Side-chain recognition between a minibinder and polyhydroxyalkanoic acid synthase

A phenylalanine on a helix of bacterial polyhydroxyalkanoic acid synthase, just beyond a loop of leucines and methionine, marked the site addressed by a 65-residue minibinder of three helices. All structures and changes in binding described here were computed, and none was checked by measurement.

Target sequence: MKHTIEHDLSDSEAKLATERAIAQYRERYAEYEPFLVWRDAKRAELGFSVKGVKLKGSMELRPGAVDVDLDVPLLMRPFKGVAIAAIDKEVRHFIAEAHRERAQGGGKAT

Starting binder: NKQKEKLVKELYKLVREFKRENPDYKAVQDFARDMRAYLKHPEKYTQDDLEAWLEAIKLFMDLLQ

Predicted complex (target, then binder):
Amino acid sequence: MKHTIEHDLSDSEAKLATERAIAQYRERYAEYEPFLVWRDAKRAELGFSVKGVKLKGSMELRPGAVDVDLDVPLLMRPFKGVAIAAIDKEVRHFIAEAHRERAQGGGKAT
Amino acid sequence: NKQKEKLVKELYKLVREFKRENPDYKAVQDFARDMRAYLKHPEKYTQDDLEAWLEAIKLFMDLLQ
Repeated sequence: MKHTIEHDLSDSEAKLATERAIAQYRERYAEYEPFLVWRDAKRAELGFSVKGVKLKGSMELRPGAVDVDLDVPLLMRPFKGVAIAAIDKEVRHFIAEAHRERAQGGGKAT
Repeated sequence: NKQKEKLVKELYKLVREFKRENPDYKAVQDFARDMRAYLKHPEKYTQDDLEAWLEAIKLFMDLLQ
């Protein structure tokens, strides 16, 4: 199950936003043991655990976009819309945080 | 058929429980058991696998609130 969100972040801004996101999830949702492991500069494996079962996906940073792919069994297809909506909301939240940090970073040059 | 109708009723109950502060986990267990029994290849998924995915869906619903 794949979802793409567009952004205007640089590669370094997008990577920083990703690192902030996983840190916040590890704090807020510690019992689910969220993880994100970079495969290279732009691709990562991610997921979490529920009662010992690992739920996995991947992400890729592209110029102007991020792809998120969650490995969902076909039988869970009726719930696809809920999962996509949640991913979209969360990714857009962290993009918005990156824009706020960009504005603060511009001010710190004083 | 009756098995499908039962599964649909359990789905509605599950969705209602997911909106409550203290959901009755029995709704998750019942739906996972009966969904697994309805599958063409029930041996491909354990009860625990299905319950874990249903709880993940609850997390996604919670994120949307």

The starting binder laid its third helix across this residue, target Phe79, and the neighbouring surface. Each variant was compared with the reference, meaning the best design up to that point.

The edit p.Met35Leu changed a residue of the binder's second helix that rested against target Leu75 and Met76. It was predicted to weaken binding, and methionine stayed. The variant could not be placed reliably on the target, so a poorer fit of the branched leucine remained only a conjecture.

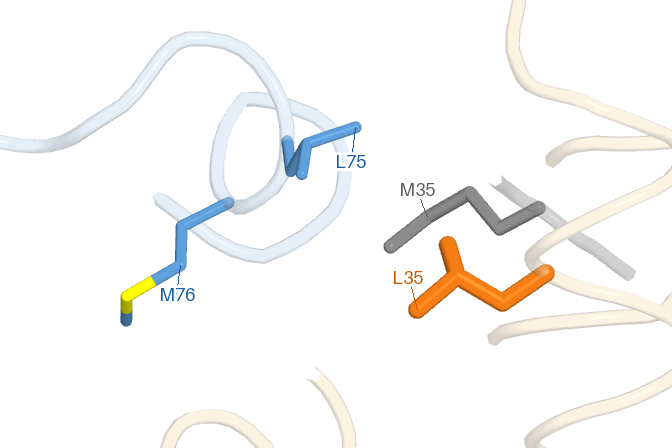
The edit p.Met35Leu beside target Leu75 and Met76, with the old side chain in gray, the new one in orange and target residues in blue. Each close-up shows one of several predicted models, with close polar atoms joined by dashes; the description keeps to bonds found in a majority of the models.

On the same helix, p.Phe31Ala removed an aromatic ring that lay against target Phe79. This was expected to enhance affinity greatly, and the variant became the reference. Alanine only grazed target Pro78 and Val82, but the whole binder shifted. Binder Phe18, Tyr25 and Ala27 now met target Val82, Ala85 and Gly81, respectively, while binder Leu11 left target Phe79 and binder Met35 and Leu39 left target Leu75. The bulky ring had probably prevented a better seating along the target helix.

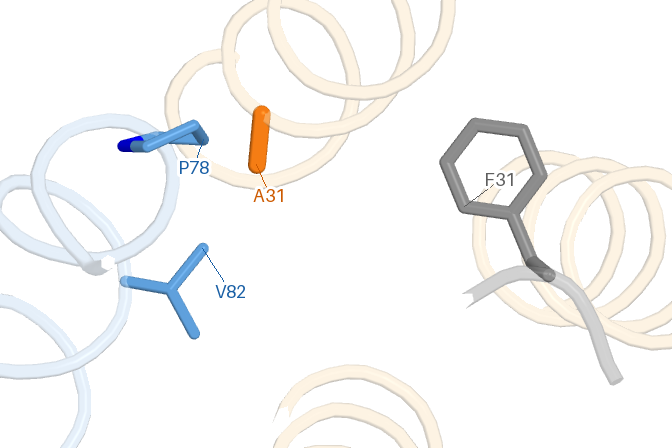
The edit p.Phe31Ala near target Pro78 and Val82, with the old binder laid onto the new pose.

In the third helix, p.Trp53Tyr replaced an indole that hydrogen-bonded to the backbone of target Leu75 and lay against Leu75, Met76 and Phe79. Binding was predicted to weaken sharply, and tryptophan was retained. Tyrosine touched target Leu55, Pro73, Leu75 and Met76, but had neither the hydrogen bond nor the contact with Phe79. Its smaller ring and differently placed donor apparently could not serve both partners.

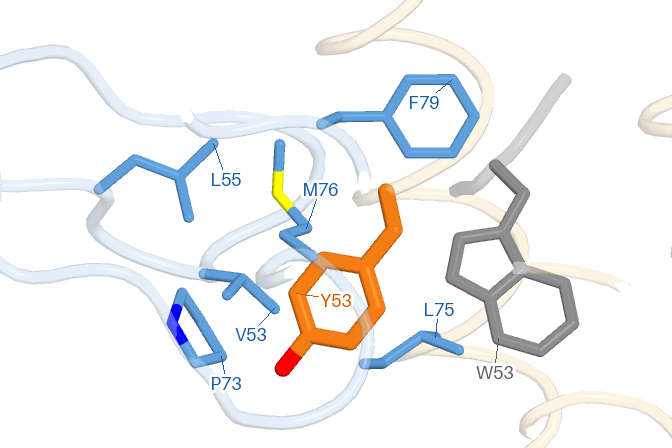
The edit p.Trp53Tyr among target Val53, Leu55, Pro73, Leu75, Met76 and Phe79.

The edit p.Ala52Val enlarged the preceding binder residue, which touched target Lys51. Affinity was expected to stay about the same, and the reference stood. Valine reached target Val53 and Leu75, while binder Tyr45 lost target Leu75 and binder Trp53 lost target Met76. The gains and losses may have cancelled.

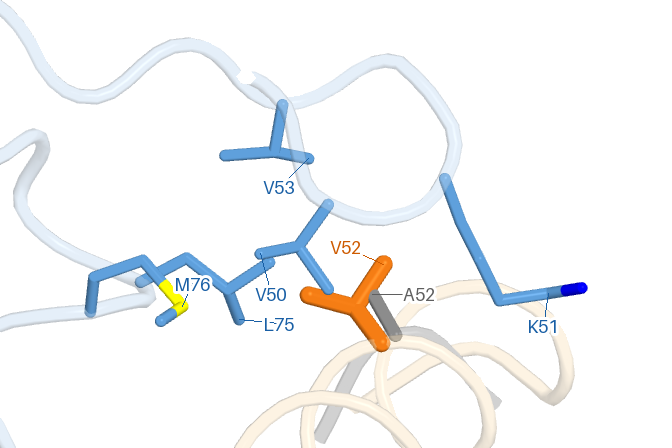
The edit p.Ala52Val with target Val50, Lys51, Val53, Leu75 and Met76.

With p.Ala31Glu, an acid replaced the alanine that skimmed target Pro78 and Val82. The edit was expected to reduce affinity greatly and was dropped. Glutamate lay against target Pro78 and Phe79 and hydrogen-bonded to the backbone of Gly81 and Val82, while binder Ala27 lost its contact with target Gly81. Stripping water from a carboxylate probably cost more than these bonds repaid. Together with the phenylalanine result, this suggested a position suited to a small side chain.

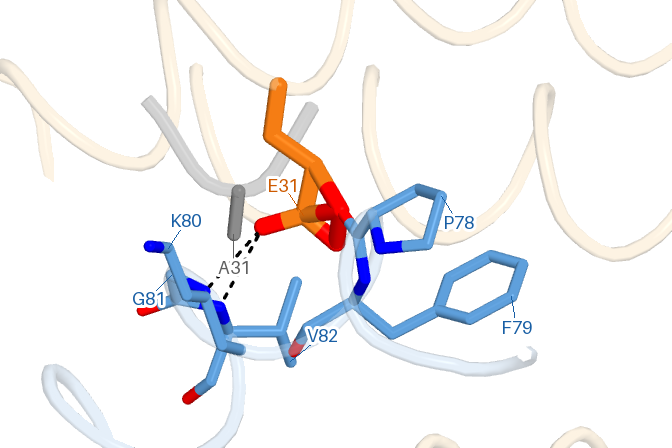
The edit p.Ala31Glu beside target Pro78 through Val82, with the old binder laid onto the new pose.

The variant p.Phe18Met/p.Ile57Ser altered a first-helix contact with target Val82 and a third-helix contact with target Phe79. It was predicted to weaken binding severely and was not kept. Methionine found no lasting partner, and serine scarcely reached Phe79. Loss of nonpolar cover was a likely cause, although the share of each edit could not be separated.

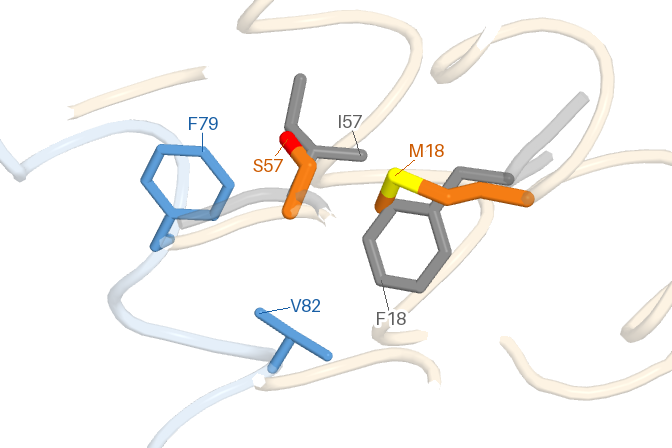
The edits p.Phe18Met/p.Ile57Ser with target Phe79 and Val82.

Near the binder's C terminus, p.Leu64Tyr replaced a leucine resting on target Ala86. Little change in affinity was predicted, and leucine remained. Tyrosine leaned on target Val82 and hydrogen-bonded to its backbone, a gain perhaps offset as binder Tyr25, Ala27 and Trp53 lost target Ala85, Gly81 and Met76, respectively.

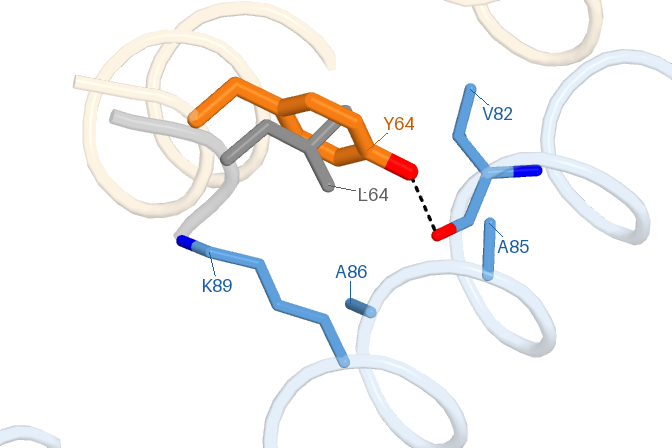
The edit p.Leu64Tyr near target Val82, Ala85, Ala86 and Lys89.

The edit p.Phe60Val shortened a third-helix side chain seated among target Phe48, Phe79, Val82 and Ala83. It was expected to reduce affinity, so phenylalanine stayed. Valine kept only Val82 and was presumably too short to span the space between the target's helix and strand.

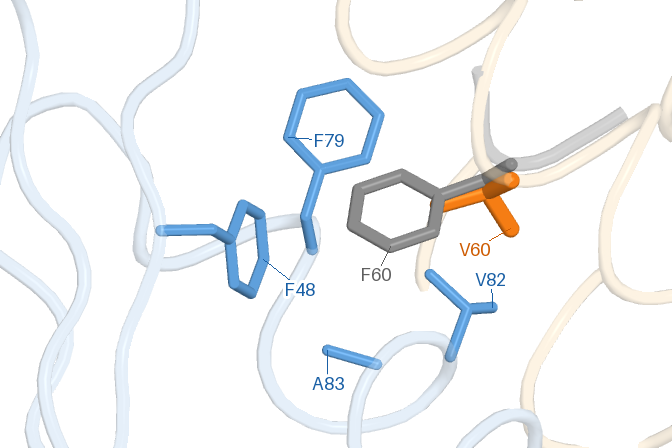
The edit p.Phe60Val among target Phe48, Phe79, Val82 and Ala83.

Both edits in p.Glu55Leu/p.Ile57Trp lay on the third helix. Binder Glu55 had hydrogen-bonded to target Tyr32 and touched Tyr32, Val50 and Lys51, close to the like charge of target Glu31, while binder Ile57 had rested on target Phe79. The pair was predicted to weaken binding greatly and was discarded. No dependable arrangement of the complex emerged, leaving crowding by tryptophan and loss of the hydrogen bond as untested explanations.

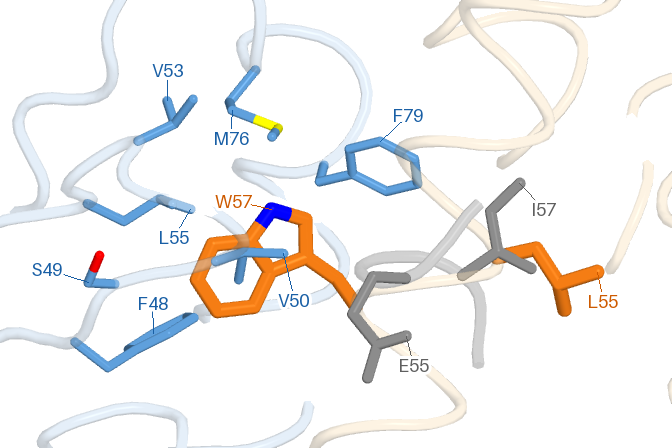
The edits p.Glu55Leu/p.Ile57Trp laid onto the earlier design's pose, with target Phe48, Val50, Met76 and Phe79 among the residues drawn.

In p.Glu51Asp/p.Leu59Ser, on the same helix, the original glutamate had only brushed target Lys51, whereas the leucine had sat against target Tyr29, Tyr32 and Phe48. A large reduction in affinity was expected, and neither edit was kept. Aspartate stayed at the margin. Serine hydrogen-bonded to target Tyr32 and touched Tyr32 and Val50 but lost Tyr29 and Phe48, and binder Glu55 let go of target Tyr32. A small polar group probably suited this aromatic patch poorly, though the serine was never tested alone.

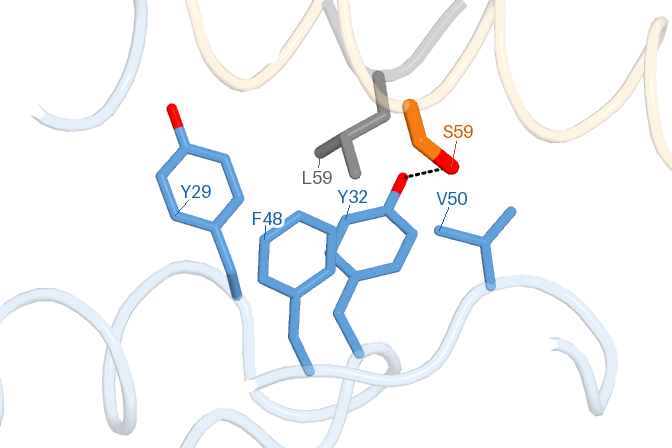
The edit p.Leu59Ser with target Tyr29, Tyr32, Phe48 and Val50.

The edit p.Tyr25Phe removed the hydroxyl from a binder loop residue lying on target Ala85. Predicted binding was essentially unchanged, and the reference kept tyrosine. Phenylalanine made the same contact, suggesting that the ring was sufficient.

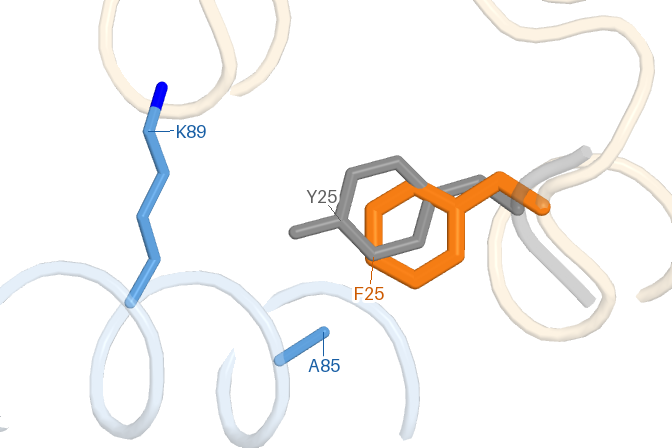
The edit p.Tyr25Phe near target Ala85 and Lys89.

With p.Leu64Trp, an indole replaced the binder leucine beside target Ala86. This was expected to reduce affinity sharply and was set aside. Tryptophan touched target Ala85 and made a backbone hydrogen bond to target Lys89, but binder Leu63 lost its own bond to that lysine and its contact with target Ala86. Since tyrosine had been tolerated, the still larger double ring may have unsettled the end of the helix.

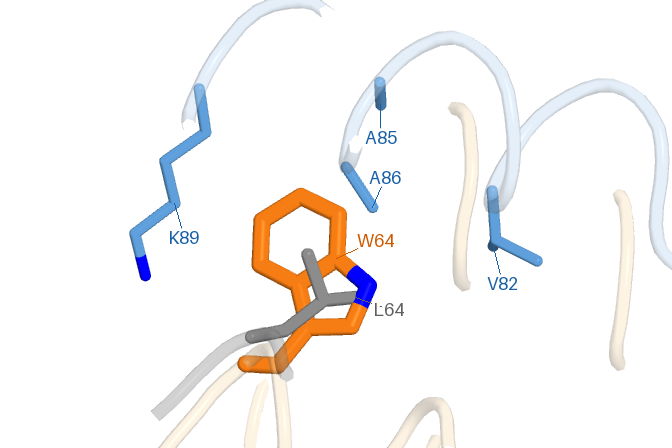
The edit p.Leu64Trp beside target Val82, Ala85, Ala86 and Lys89.

The edit p.Trp53Glu put an acid in place of the indole that bonded to the target Leu75 backbone and covered Leu75, Met76 and Phe79. It was predicted to weaken binding greatly, and tryptophan stayed. Glutamate still touched Leu75 and Met76 but, like tyrosine, lacked the hydrogen bond and the Phe79 contact. This supported the inference that the indole's value lay in supplying both.

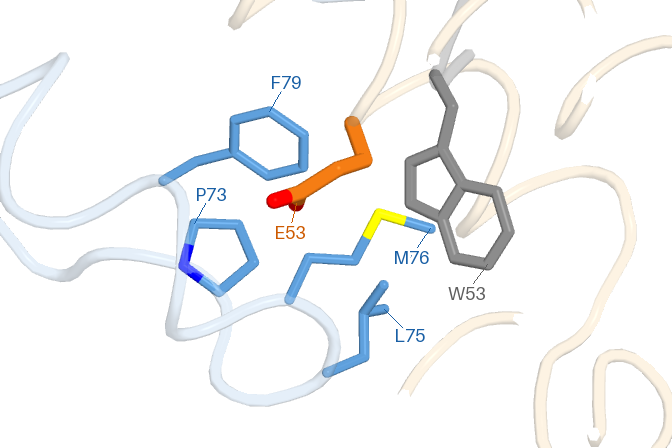
The edit p.Trp53Glu with target Pro73, Leu75, Met76 and Phe79.

The variant p.Lys9Arg/p.Tyr38Arg changed a first-helix lysine with no stable target contact and a second-helix tyrosine that touched target Pro78 and hydrogen-bonded to the backbone of target Leu74. It was predicted to strengthen binding, and both edits joined p.Phe31Ala in the reference. Binder Arg9 likewise had no stable partner, whereas Arg38 kept the tyrosine's contacts and added a bond to the backbone of target Leu75. A guanidinium group can donate to neighbouring carbonyls, which offered a plausible explanation, but neither edit was examined separately.

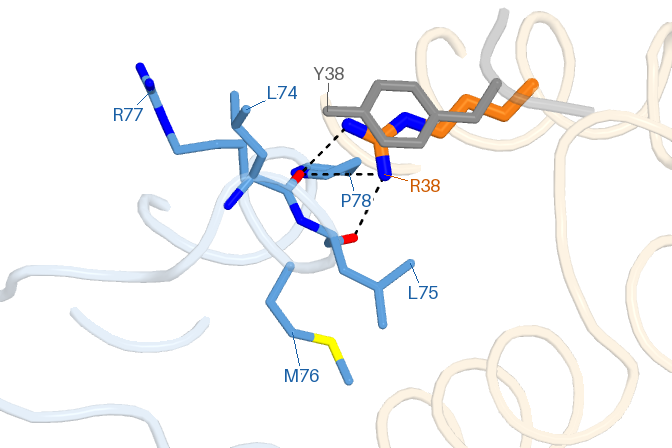
The edit p.Tyr38Arg beside target Leu74 through Pro78.

In the second helix, p.Asp34Glu lengthened an acid that touched target Pro78. No appreciable effect on affinity was expected, and aspartate remained. Glutamate met the same proline, so the extra methylene seemed to add little.

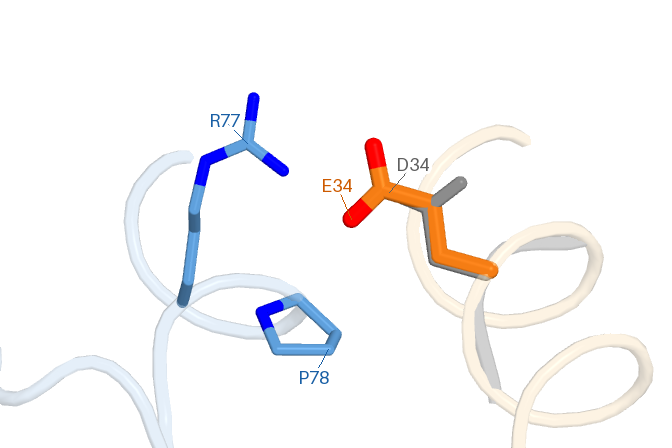
The edit p.Asp34Glu near target Arg77 and Pro78.

The edit p.Asp49Gln removed the charge from a third-helix residue lying against target Leu75. Binding was predicted to remain much as before, and the edit was not adopted. Glutamine preserved the contact, which apparently did not depend on charge.

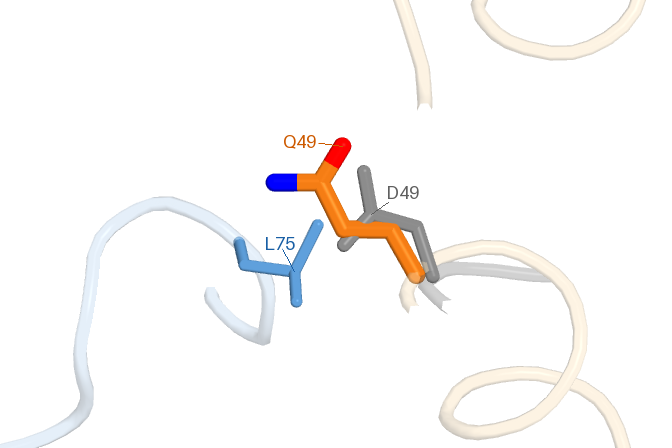
The edit p.Asp49Gln with target Leu75.

At the binder's N terminus, p.Asn1Ser replaced a residue without a persistent target contact. Expected affinity held level, and the reference stood. Serine also lay away from the interface, consistent with the lack of effect.

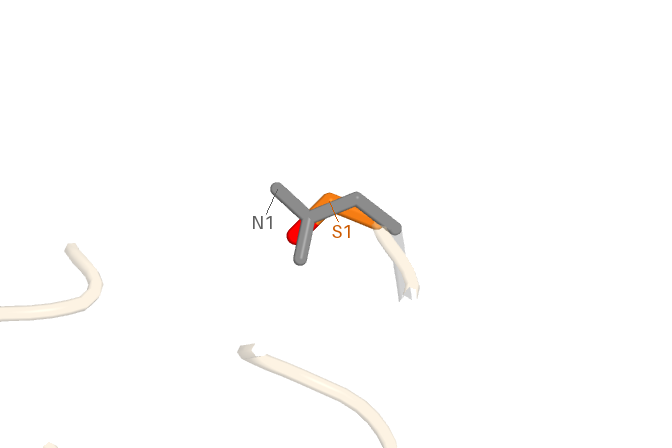
The edit p.Asn1Ser, with no target residue close enough to be drawn.

The variant p.Tyr45Glu/p.Leu63Phe changed a loop tyrosine resting on target Leu75 and a third-helix leucine fitted among target Tyr25, Tyr29 and Ala86. Together the edits were expected to reduce affinity greatly, and both were dropped. The modelled complex was too uncertain to show why. Either a charge beside the target leucine or a rigid ring in a confined space could have contributed.

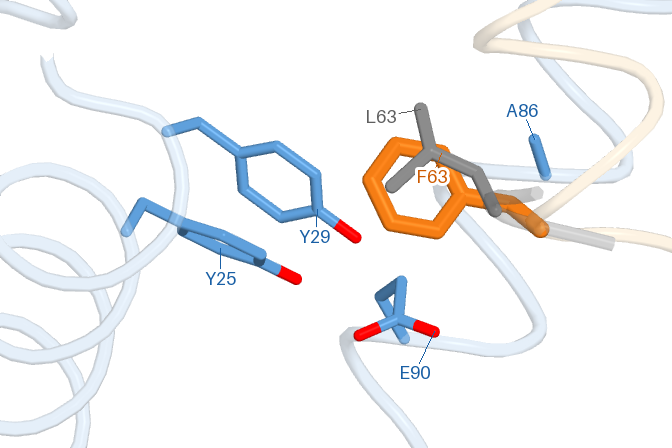
The edit p.Leu63Phe with target Tyr25, Tyr29, Ala86 and Glu90.

The edit p.Ala27Val added bulk where the binder's second helix met target Gly81 and Val82. It was predicted to weaken binding severely, and alanine was retained. No trustworthy placement was obtained, so the cause stayed uncertain. Glycine permits a close approach between helices, which a branched valine might have obstructed.

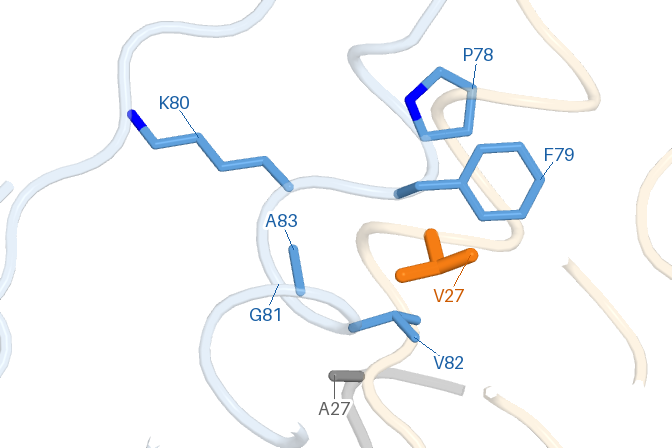
The edit p.Ala27Val laid onto the earlier design's pose, beside target Pro78 through Ala83.

The best design overall was p.Lys9Arg/p.Phe31Ala/p.Tyr38Arg. It was predicted to bind far more strongly than the starting binder, and its interface was modelled with confidence.

Final binder: NKQKEKLVRELYKLVREFKRENPDYKAVQDAARDMRARLKHPEKYTQDDLEAWLEAIKLFMDLLQ

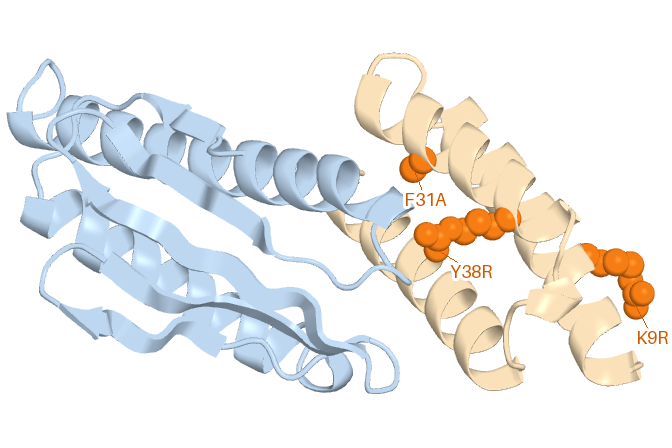
The whole final complex, with the target in pale blue, the binder in pale orange and the side chains that differ from the start as orange spheres.

The predictions favored a largely nonpolar third helix on the binder, with Trp53 joining the target Leu75 backbone to target Phe79, and Phe60 reaching between target Phe48 and Phe79. Paired edits gave less direct support to binder Ile57, Leu59 and Leu63 along that face, and to Phe18 and Tyr45 beside it. Alanine was preferred at binder positions 27 and 31, facing the target from Pro78 to Val82. Arginine at binder position 38, donating hydrogen bonds to the target loop, was favored in company with Arg9.

Binder positions 1, 25, 34, 49 and 52 tolerated the modest changes tried, and position 64 accepted leucine or tyrosine. The predictions argued against leucine at 35, tryptophan at 64, added bulk at 27, a large or acidic side chain at 31, and smaller or more polar replacements for the nonpolar anchors of the third helix.